# Designing a minibinder for ABC-three component system middle component 2

How does a small helical protein grip a surface that is partly greasy and partly polar? The site on this bacterial protein, ABC-three component system middle component 2, mixes aromatic and aliphatic side chains with charged groups and an exposed loop. A binder has to cover the hydrophobic parts without stranding polar atoms that would otherwise bond to water.

Target sequence: MNNNGLFNSLFEMELRTLLLLSVDVKNPYAIERIVALDFISCYAADFSLPHGNLHGENNYKYGEISNRRLLVQQAVKALVLKGLVNVVIGRGYLFSISEQGKMFIKKLENTYAKDYKTIAKAAVKKYRKDSDEEVLALIQYFSLKSLKG

The starting minibinder, 92 residues long: MLTDIEIKERQIENAEELIENPEEIPSDPIERLNALIDALGPSFAALFLSQPANSRLFDLESEDEAAFREAAVEALEERVEELEEEIEELEA

All structures and binding effects here are computed, not measured. Each trial makes replacements in the incumbent, the best binder so far, and is compared with it.

1. Is I30->T + N34->A + A46->Q a stronger binder than the starting design? I30 rests against target F104 and K107, N34 hydrogen-bonds to the target's K107 to N110 stretch, and A46 touches target F11. No, it is predicted to be far weaker, with no reliable placement on the target. Alanine cannot make asparagine's side-chain hydrogen bonds, and two nonpolar contacts turn polar, so any of the three could be responsible.

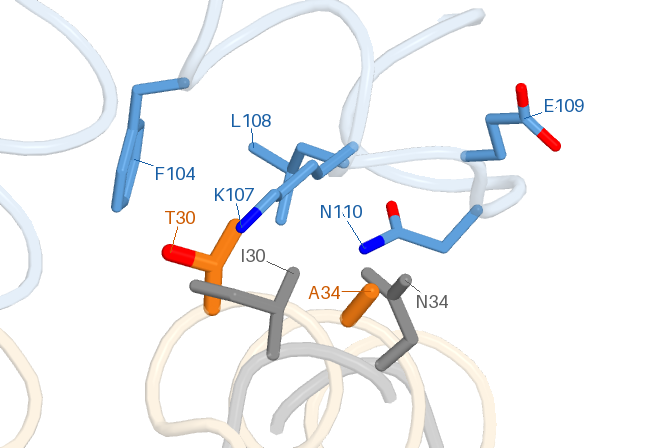
N34->A and I30->T near target F104 and K107 to N110, with old side chains gray, new ones orange and target residues blue. Throughout, dashed lines are the polar contacts of just the one model drawn; some don't hold up in repeat predictions, and the text doesn't count them.

2. What is the call on I37->L: keep, cut or indifferent? I37, in the binder's second helix, lies against target N110. Cut; predicted binding worsens sharply, and no dependable bound arrangement emerges. Leucine has the same atoms as isoleucine but branches farther from the backbone, which suggests that this position depends on shape as well as hydrophobicity.

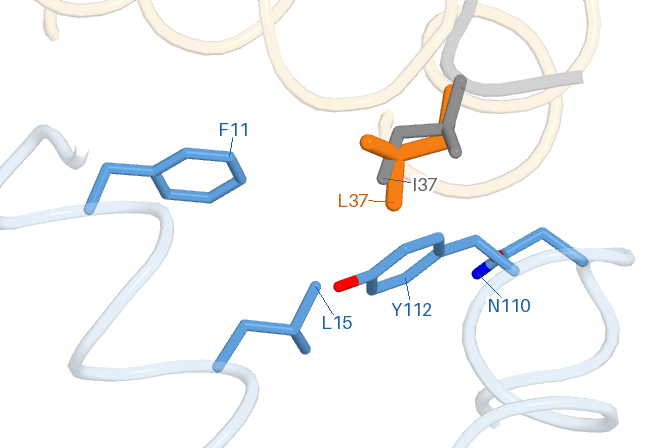
I37->L with target F11, L15, N110 and Y112.

3. Could M1->F + D38->E + E86->Q weaken the interaction? M1 touches target H51 and G52, D38 sits against target N110 and hydrogen-bonds to T111, and E86, in the fourth helix, has no lasting contact. Yes, it likely weakens it, and the modelled docking becomes uncertain. Glutamate's extra carbon may carry the charge past target T111, though the other replacements could contribute.

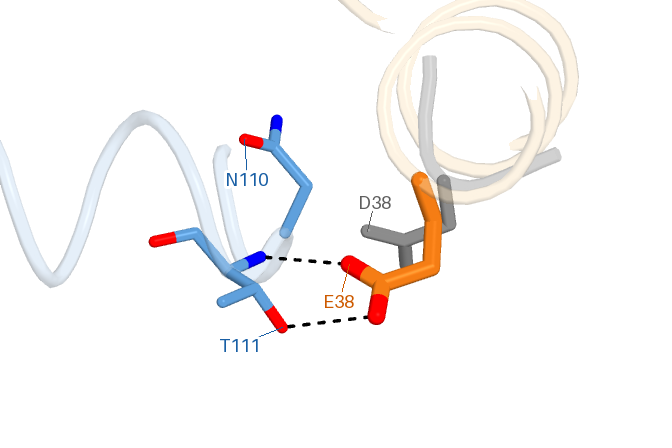
D38->E beside target N110 and T111.

4. Does D38->T alone bind more strongly than the incumbent? The aspartate hydrogen-bonds to both the backbone and the side chain of target T111. No, it is predicted to be far weaker, and its position on the target is unresolved. Threonine's lone hydroxyl probably cannot stand in for a carboxylate whose oxygens accept hydrogen bonds at just the right distance.

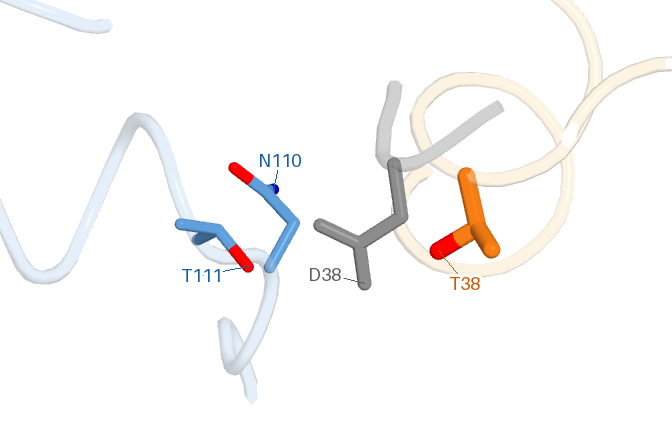
D38->T beside target N110 and T111.

5. Should we keep P42->L, cut it or be indifferent? P42, in the third helix, touches only target Y112. Keep; predicted binding improves, and this becomes the incumbent. Leucine retains Y112 and also reaches target E12 and R16. Charged residues have hydrocarbon stems, and the longer side chain probably covers surface there that proline's compact ring leaves open.

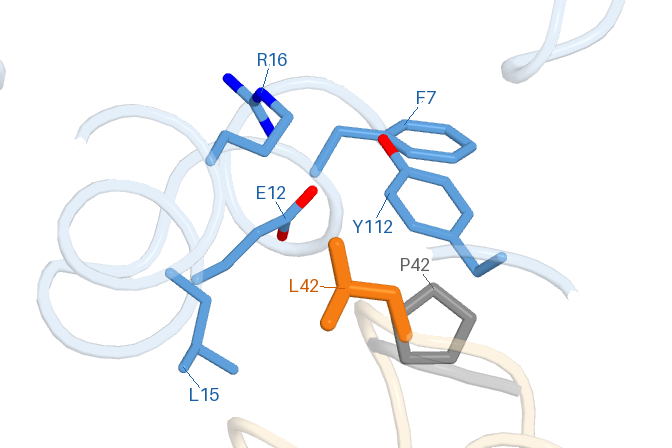
P42->L among target F7, E12, L15, R16 and Y112.

6. Could I30->M + S43->G + F58->L loosen the hold on the target? I30 meets target F104 and K107, S43 hydrogen-bonds to target E12, and the loop residue F58 lies against target F11, K82, L84 and F104. Unlikely; predicted binding stays similar, and the incumbent stands. M30 adds target L108, and L42 picks up target L15, while G43 loses the hydrogen bond and L58 has no steady partner. Gains and losses may cancel.

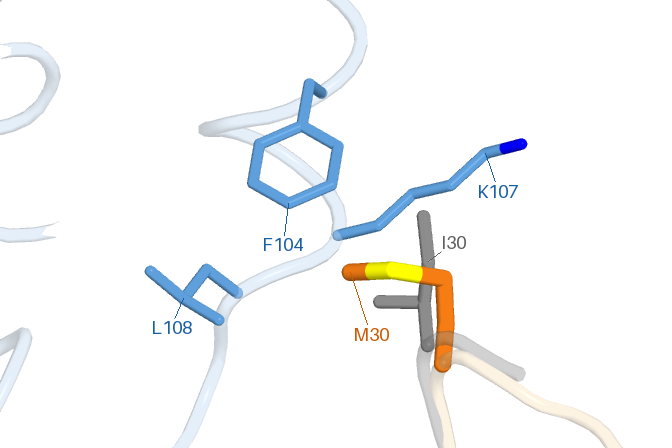
I30->M with target F104, K107 and L108.

7. Is L40->M + S55->N + F58->T stronger than the incumbent? L40 and S55 have no regular contact with the target, while F58 touches target F11, K82, L84 and F104. Yes, it is predicted to be stronger, and all three replacements carry forward. M40 and N55 stay clear of the target, and T58 only grazes target K82. The contacts do not explain the gain, but the aromatic ring at 58 appears dispensable.

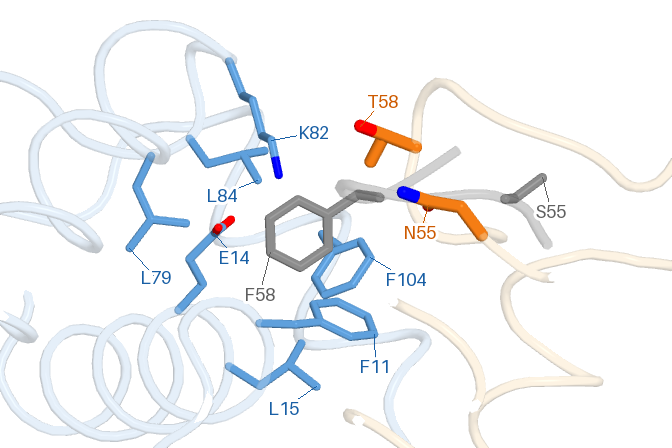
F58->T and S55->N, with target residues including F11, K82, L84 and F104.

8. Keep, cut or indifferent on A46->V? In the incumbent, this third-helix alanine nestles against target F11 and E12. Cut; predicted binding worsens. V46 holds only F11, and the effect spreads: binder L33 loses target F11 and L15, and binder L42 loses target R16. The space seems to fit a methyl group, so that anything larger nudges the neighbouring contacts apart.

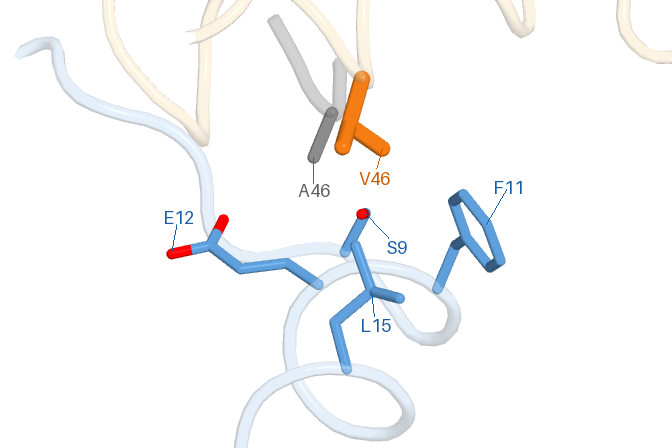
A46->V with target S9, F11, E12 and L15.

9. Might I37->P + S43->R + F44->Y weaken binding? I37 leans on target N110, S43 now touches target F7 as well as bonding to E12, and F44 has no stable contact. Yes, it likely weakens it greatly, and no trustworthy complex is predicted. Proline may disrupt the second helix, and arginine may be too bulky for serine's place despite the acidic partner. The trial cannot separate these effects.

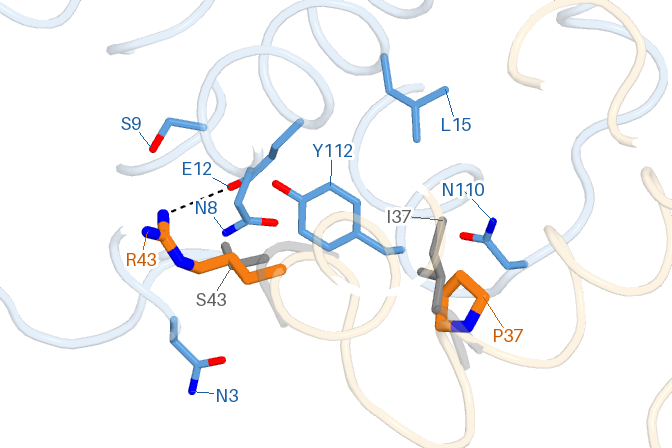
S43->R and I37->P, with target residues including E12, L15, N110 and Y112.

10. Does E31->G + N34->D + L42->V make a stronger binder? E31 has no steady partner, N34 bonds to the target backbone at K107, E109 and N110, and L42 covers target E12, R16 and Y112. No, it is predicted to be weaker. The binder shifts: D34 loses the K107 bond, V42 no longer reaches R16, L33 trades target L15 and L108 for F104, and A46 loses target E12. Plausibly, aspartate cannot donate to a backbone carbonyl as asparagine does, and valine is too short, though neither is tested alone.

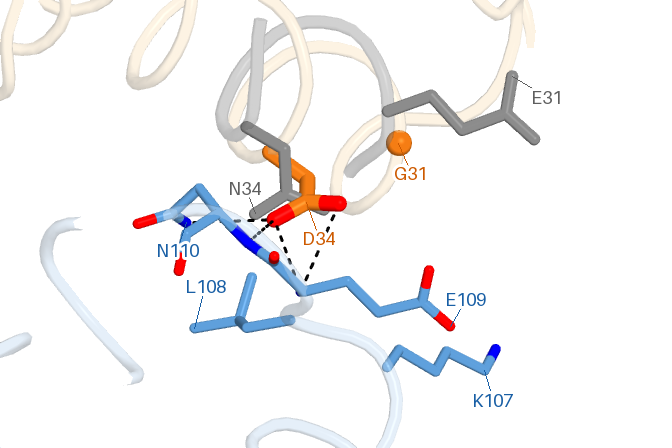
N34->D and E31->G beside target K107, L108, E109 and N110.

11. What is the verdict on N34->Q + S43->V + S50->K: keep, cut or indifferent? N34 bonds to the target's loop around E109, S43 bonds to target E12, and S50 just brushes target F11. Cut; predicted binding is far worse, with no convincing docked structure. Glutamine may hold its amide too far out, but valine also removes a hydroxyl and lysine adds bulk and charge, so the cause stays open.

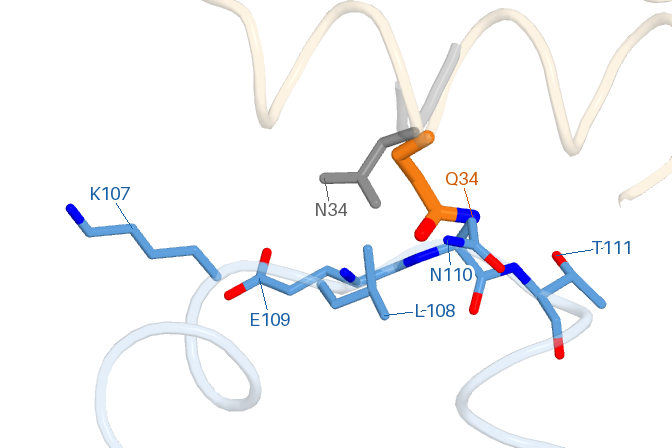
N34->Q beside target K107 to T111, with the variant overlaid on the incumbent's pose.

12. Could I37->A + S43->P + T58->F weaken the interaction? I37 contacts target N110, S43 meets target F7 and E12, and T58 skims target K82. Yes, it likely weakens it severely. A37 still touches N110, and the restored F58 reaches target F11 and K82. P43 lies against target E12 and Y112 without a hydrogen bond, while its neighbour L42 loses E12 and R16. Proline may distort this part of the third helix, and alanine may underfill position 37.

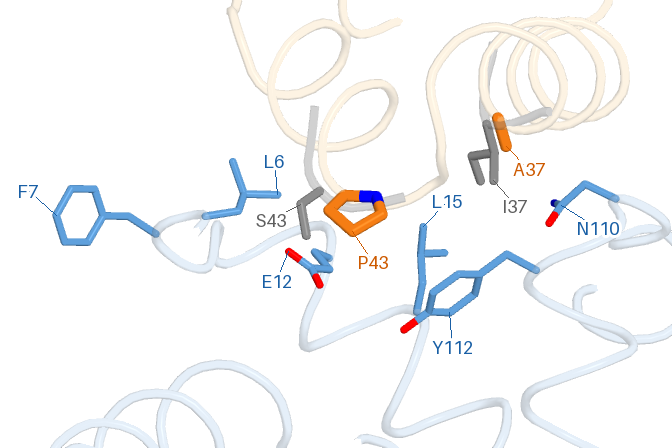
S43->P and I37->A, with target residues including F7, E12, N110 and Y112.

13. Is I30->L + L42->T + L57->F a tighter binder than the incumbent? I30 meets target F104 and K107, L42 spans target E12, R16 and Y112, and the loop residue L57 touches target F11 and F104. No, it is predicted to be far weaker, and the binder finds no well-defined seat. A short, polar threonine would probably give up leucine's reach, although the other two reshape hydrophobic contacts and may matter as much.

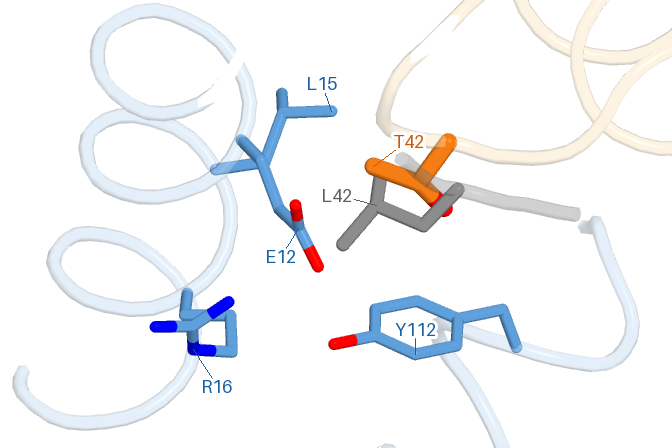
L42->T among target E12, L15, R16 and Y112.

14. Do we keep F44->K + L49->F + S62->P, cut it or stay indifferent? L49, in the third helix, touches target F11, while F44 and S62 make no consistent contact. Keep; predicted binding improves, and the trio joins the incumbent. F49 still meets F11, and K44 and P62 remain off the interface. Pairing aromatic rings may help, or the other two may favor the binder's own fold, but no replacement can take sole credit.

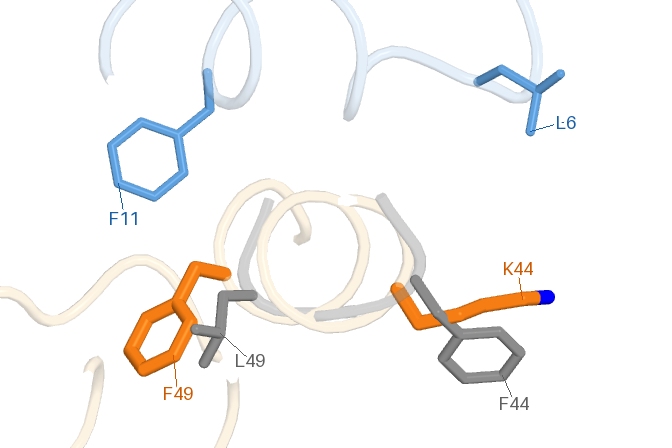
L49->F and F44->K with target L6 and F11.

15. Could E9->R + E31->D + L76->M cost any affinity? E31 now grazes target K107, and E9 and L76, in the first and fourth helices, have no steady contact. Unlikely; predicted affinity stays similar, so the incumbent is retained. None of the new side chains engages the target, and binder L33 loses target L15. These positions seem too peripheral to matter much, even with a charge reversed.

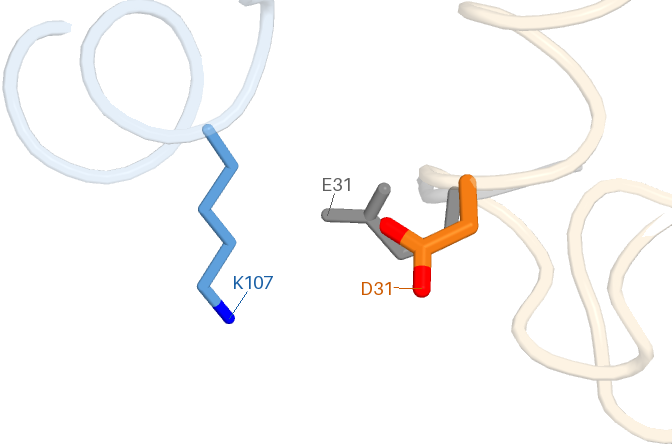
E31->D near target K107.

16. Does M1->V + I30->K + L47->F outbind the incumbent? M1 now lies against target H51, D115 and I119, I30 against target F104 and K107, and L47 makes glancing contact with target L6. No, it is predicted to be far weaker, and its docking is left in doubt. K30 would put a positive charge beside target K107, a plausible penalty, though the shorter V1 or bulkier F47 could also hurt.

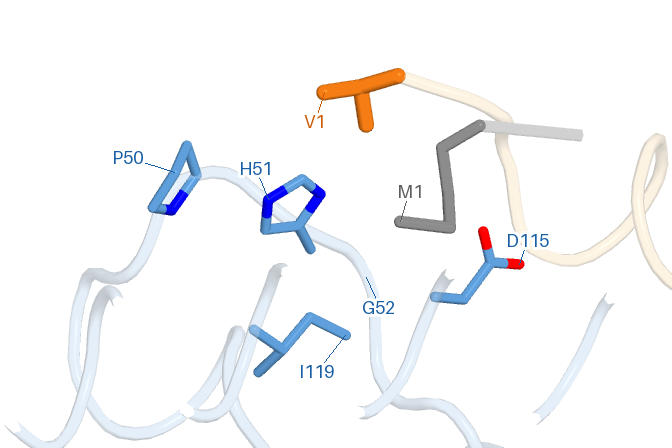
M1->V with target P50, H51, G52, D115 and I119.

17. How should we call A53->G: keep, cut or indifferent? A53 sits in a binder loop with no regular target contact. Indifferent; predicted binding is flat, and the incumbent stays. Glycine makes no lasting contact either, so the lost methyl group and added flexibility apparently matter little here.

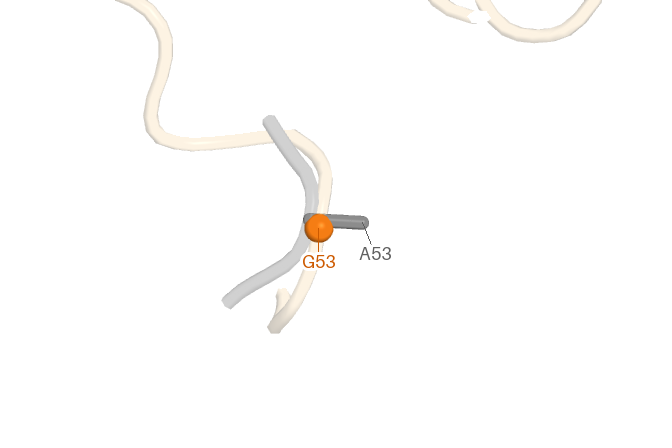
A53->G, with no target residue close enough to be drawn.

18. Could N34->Q + D38->T + L47->F weaken the interaction? N34 hydrogen-bonds to target K107, E109 and N110, D38 bonds to target T111, and L47 brushes target L6. Yes, it likely weakens it drastically, and no credible binding mode appears. D38->T alone produced a similar predicted loss in trial 4 and may be explanation enough, so little can be learned about the other two.

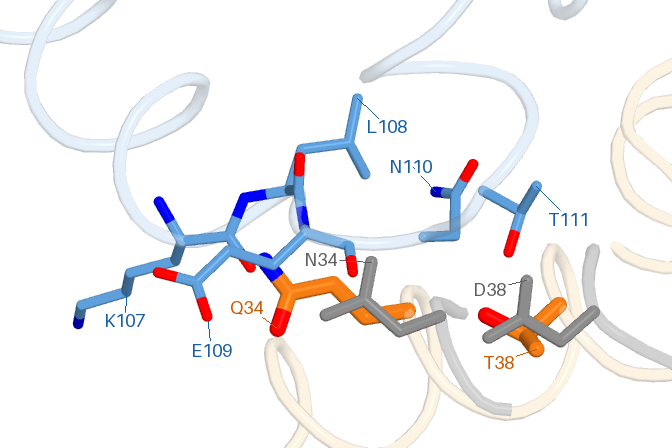
N34->Q and D38->T beside target K107 to T111, with the variant overlaid on the incumbent's pose.

The best design comes from trial 14 and carries L40->M + P42->L + F44->K + L49->F + S55->N + F58->T + S62->P. It is predicted to bind far better than the starting design, with a confidently modelled interface.

Final sequence: MLTDIEIKERQIENAEELIENPEEIPSDPIERLNALIDAMGLSKAALFFSQPANNRLTDLEPEDEAAFREAAVEALEERVEELEEEIEELEA

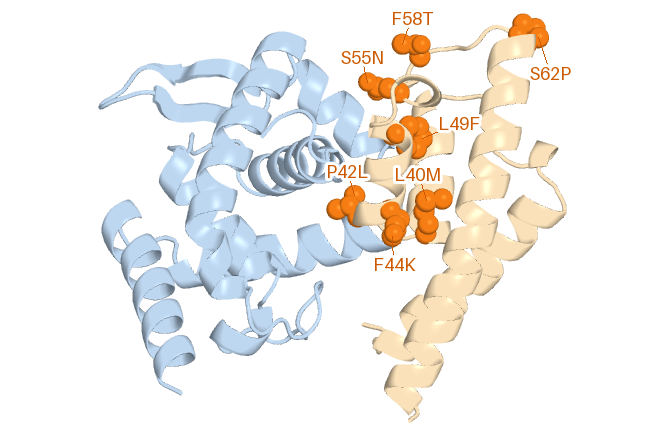
The final complex, with the target pale blue, the binder pale orange and side chains that differ from the start as orange spheres.

So what does this target want? Along its K107 to T111 stretch, the predictions favor short polar side chains of exact reach: binder N34, whose amide can both donate and accept hydrogen bonds, and D38, whose carboxylate meets target T111. Between them, isoleucine at 37 fits against target N110. The evidence is firmest at 37 and 38, where single replacements are very costly; N34 changes only alongside other residues, though every such variant fares worse.

Around the target's F11, the predictions favor close, mostly hydrophobic packing. Binder L42 spans target E12, L15, R16 and Y112, and is the only improvement traced to a single replacement. Binder L33, A46, F49 and L57 surround target F11, with 46 best kept small, and S43 offers a hydroxyl to target E12. Binder I30 covers target F104 and K107, where methionine also seems tolerable, and M1 reaches target H51, D115 and I119. Position 58 needs no aromatic ring.

The predictions argue against leucine at 37, threonine at 38 and valine at 46. More tentatively, since these come in combinations, they disfavor altering the amide at 34, shortening 42, adding a charge at 30, and placing proline or a bulky side chain at 37 or 43.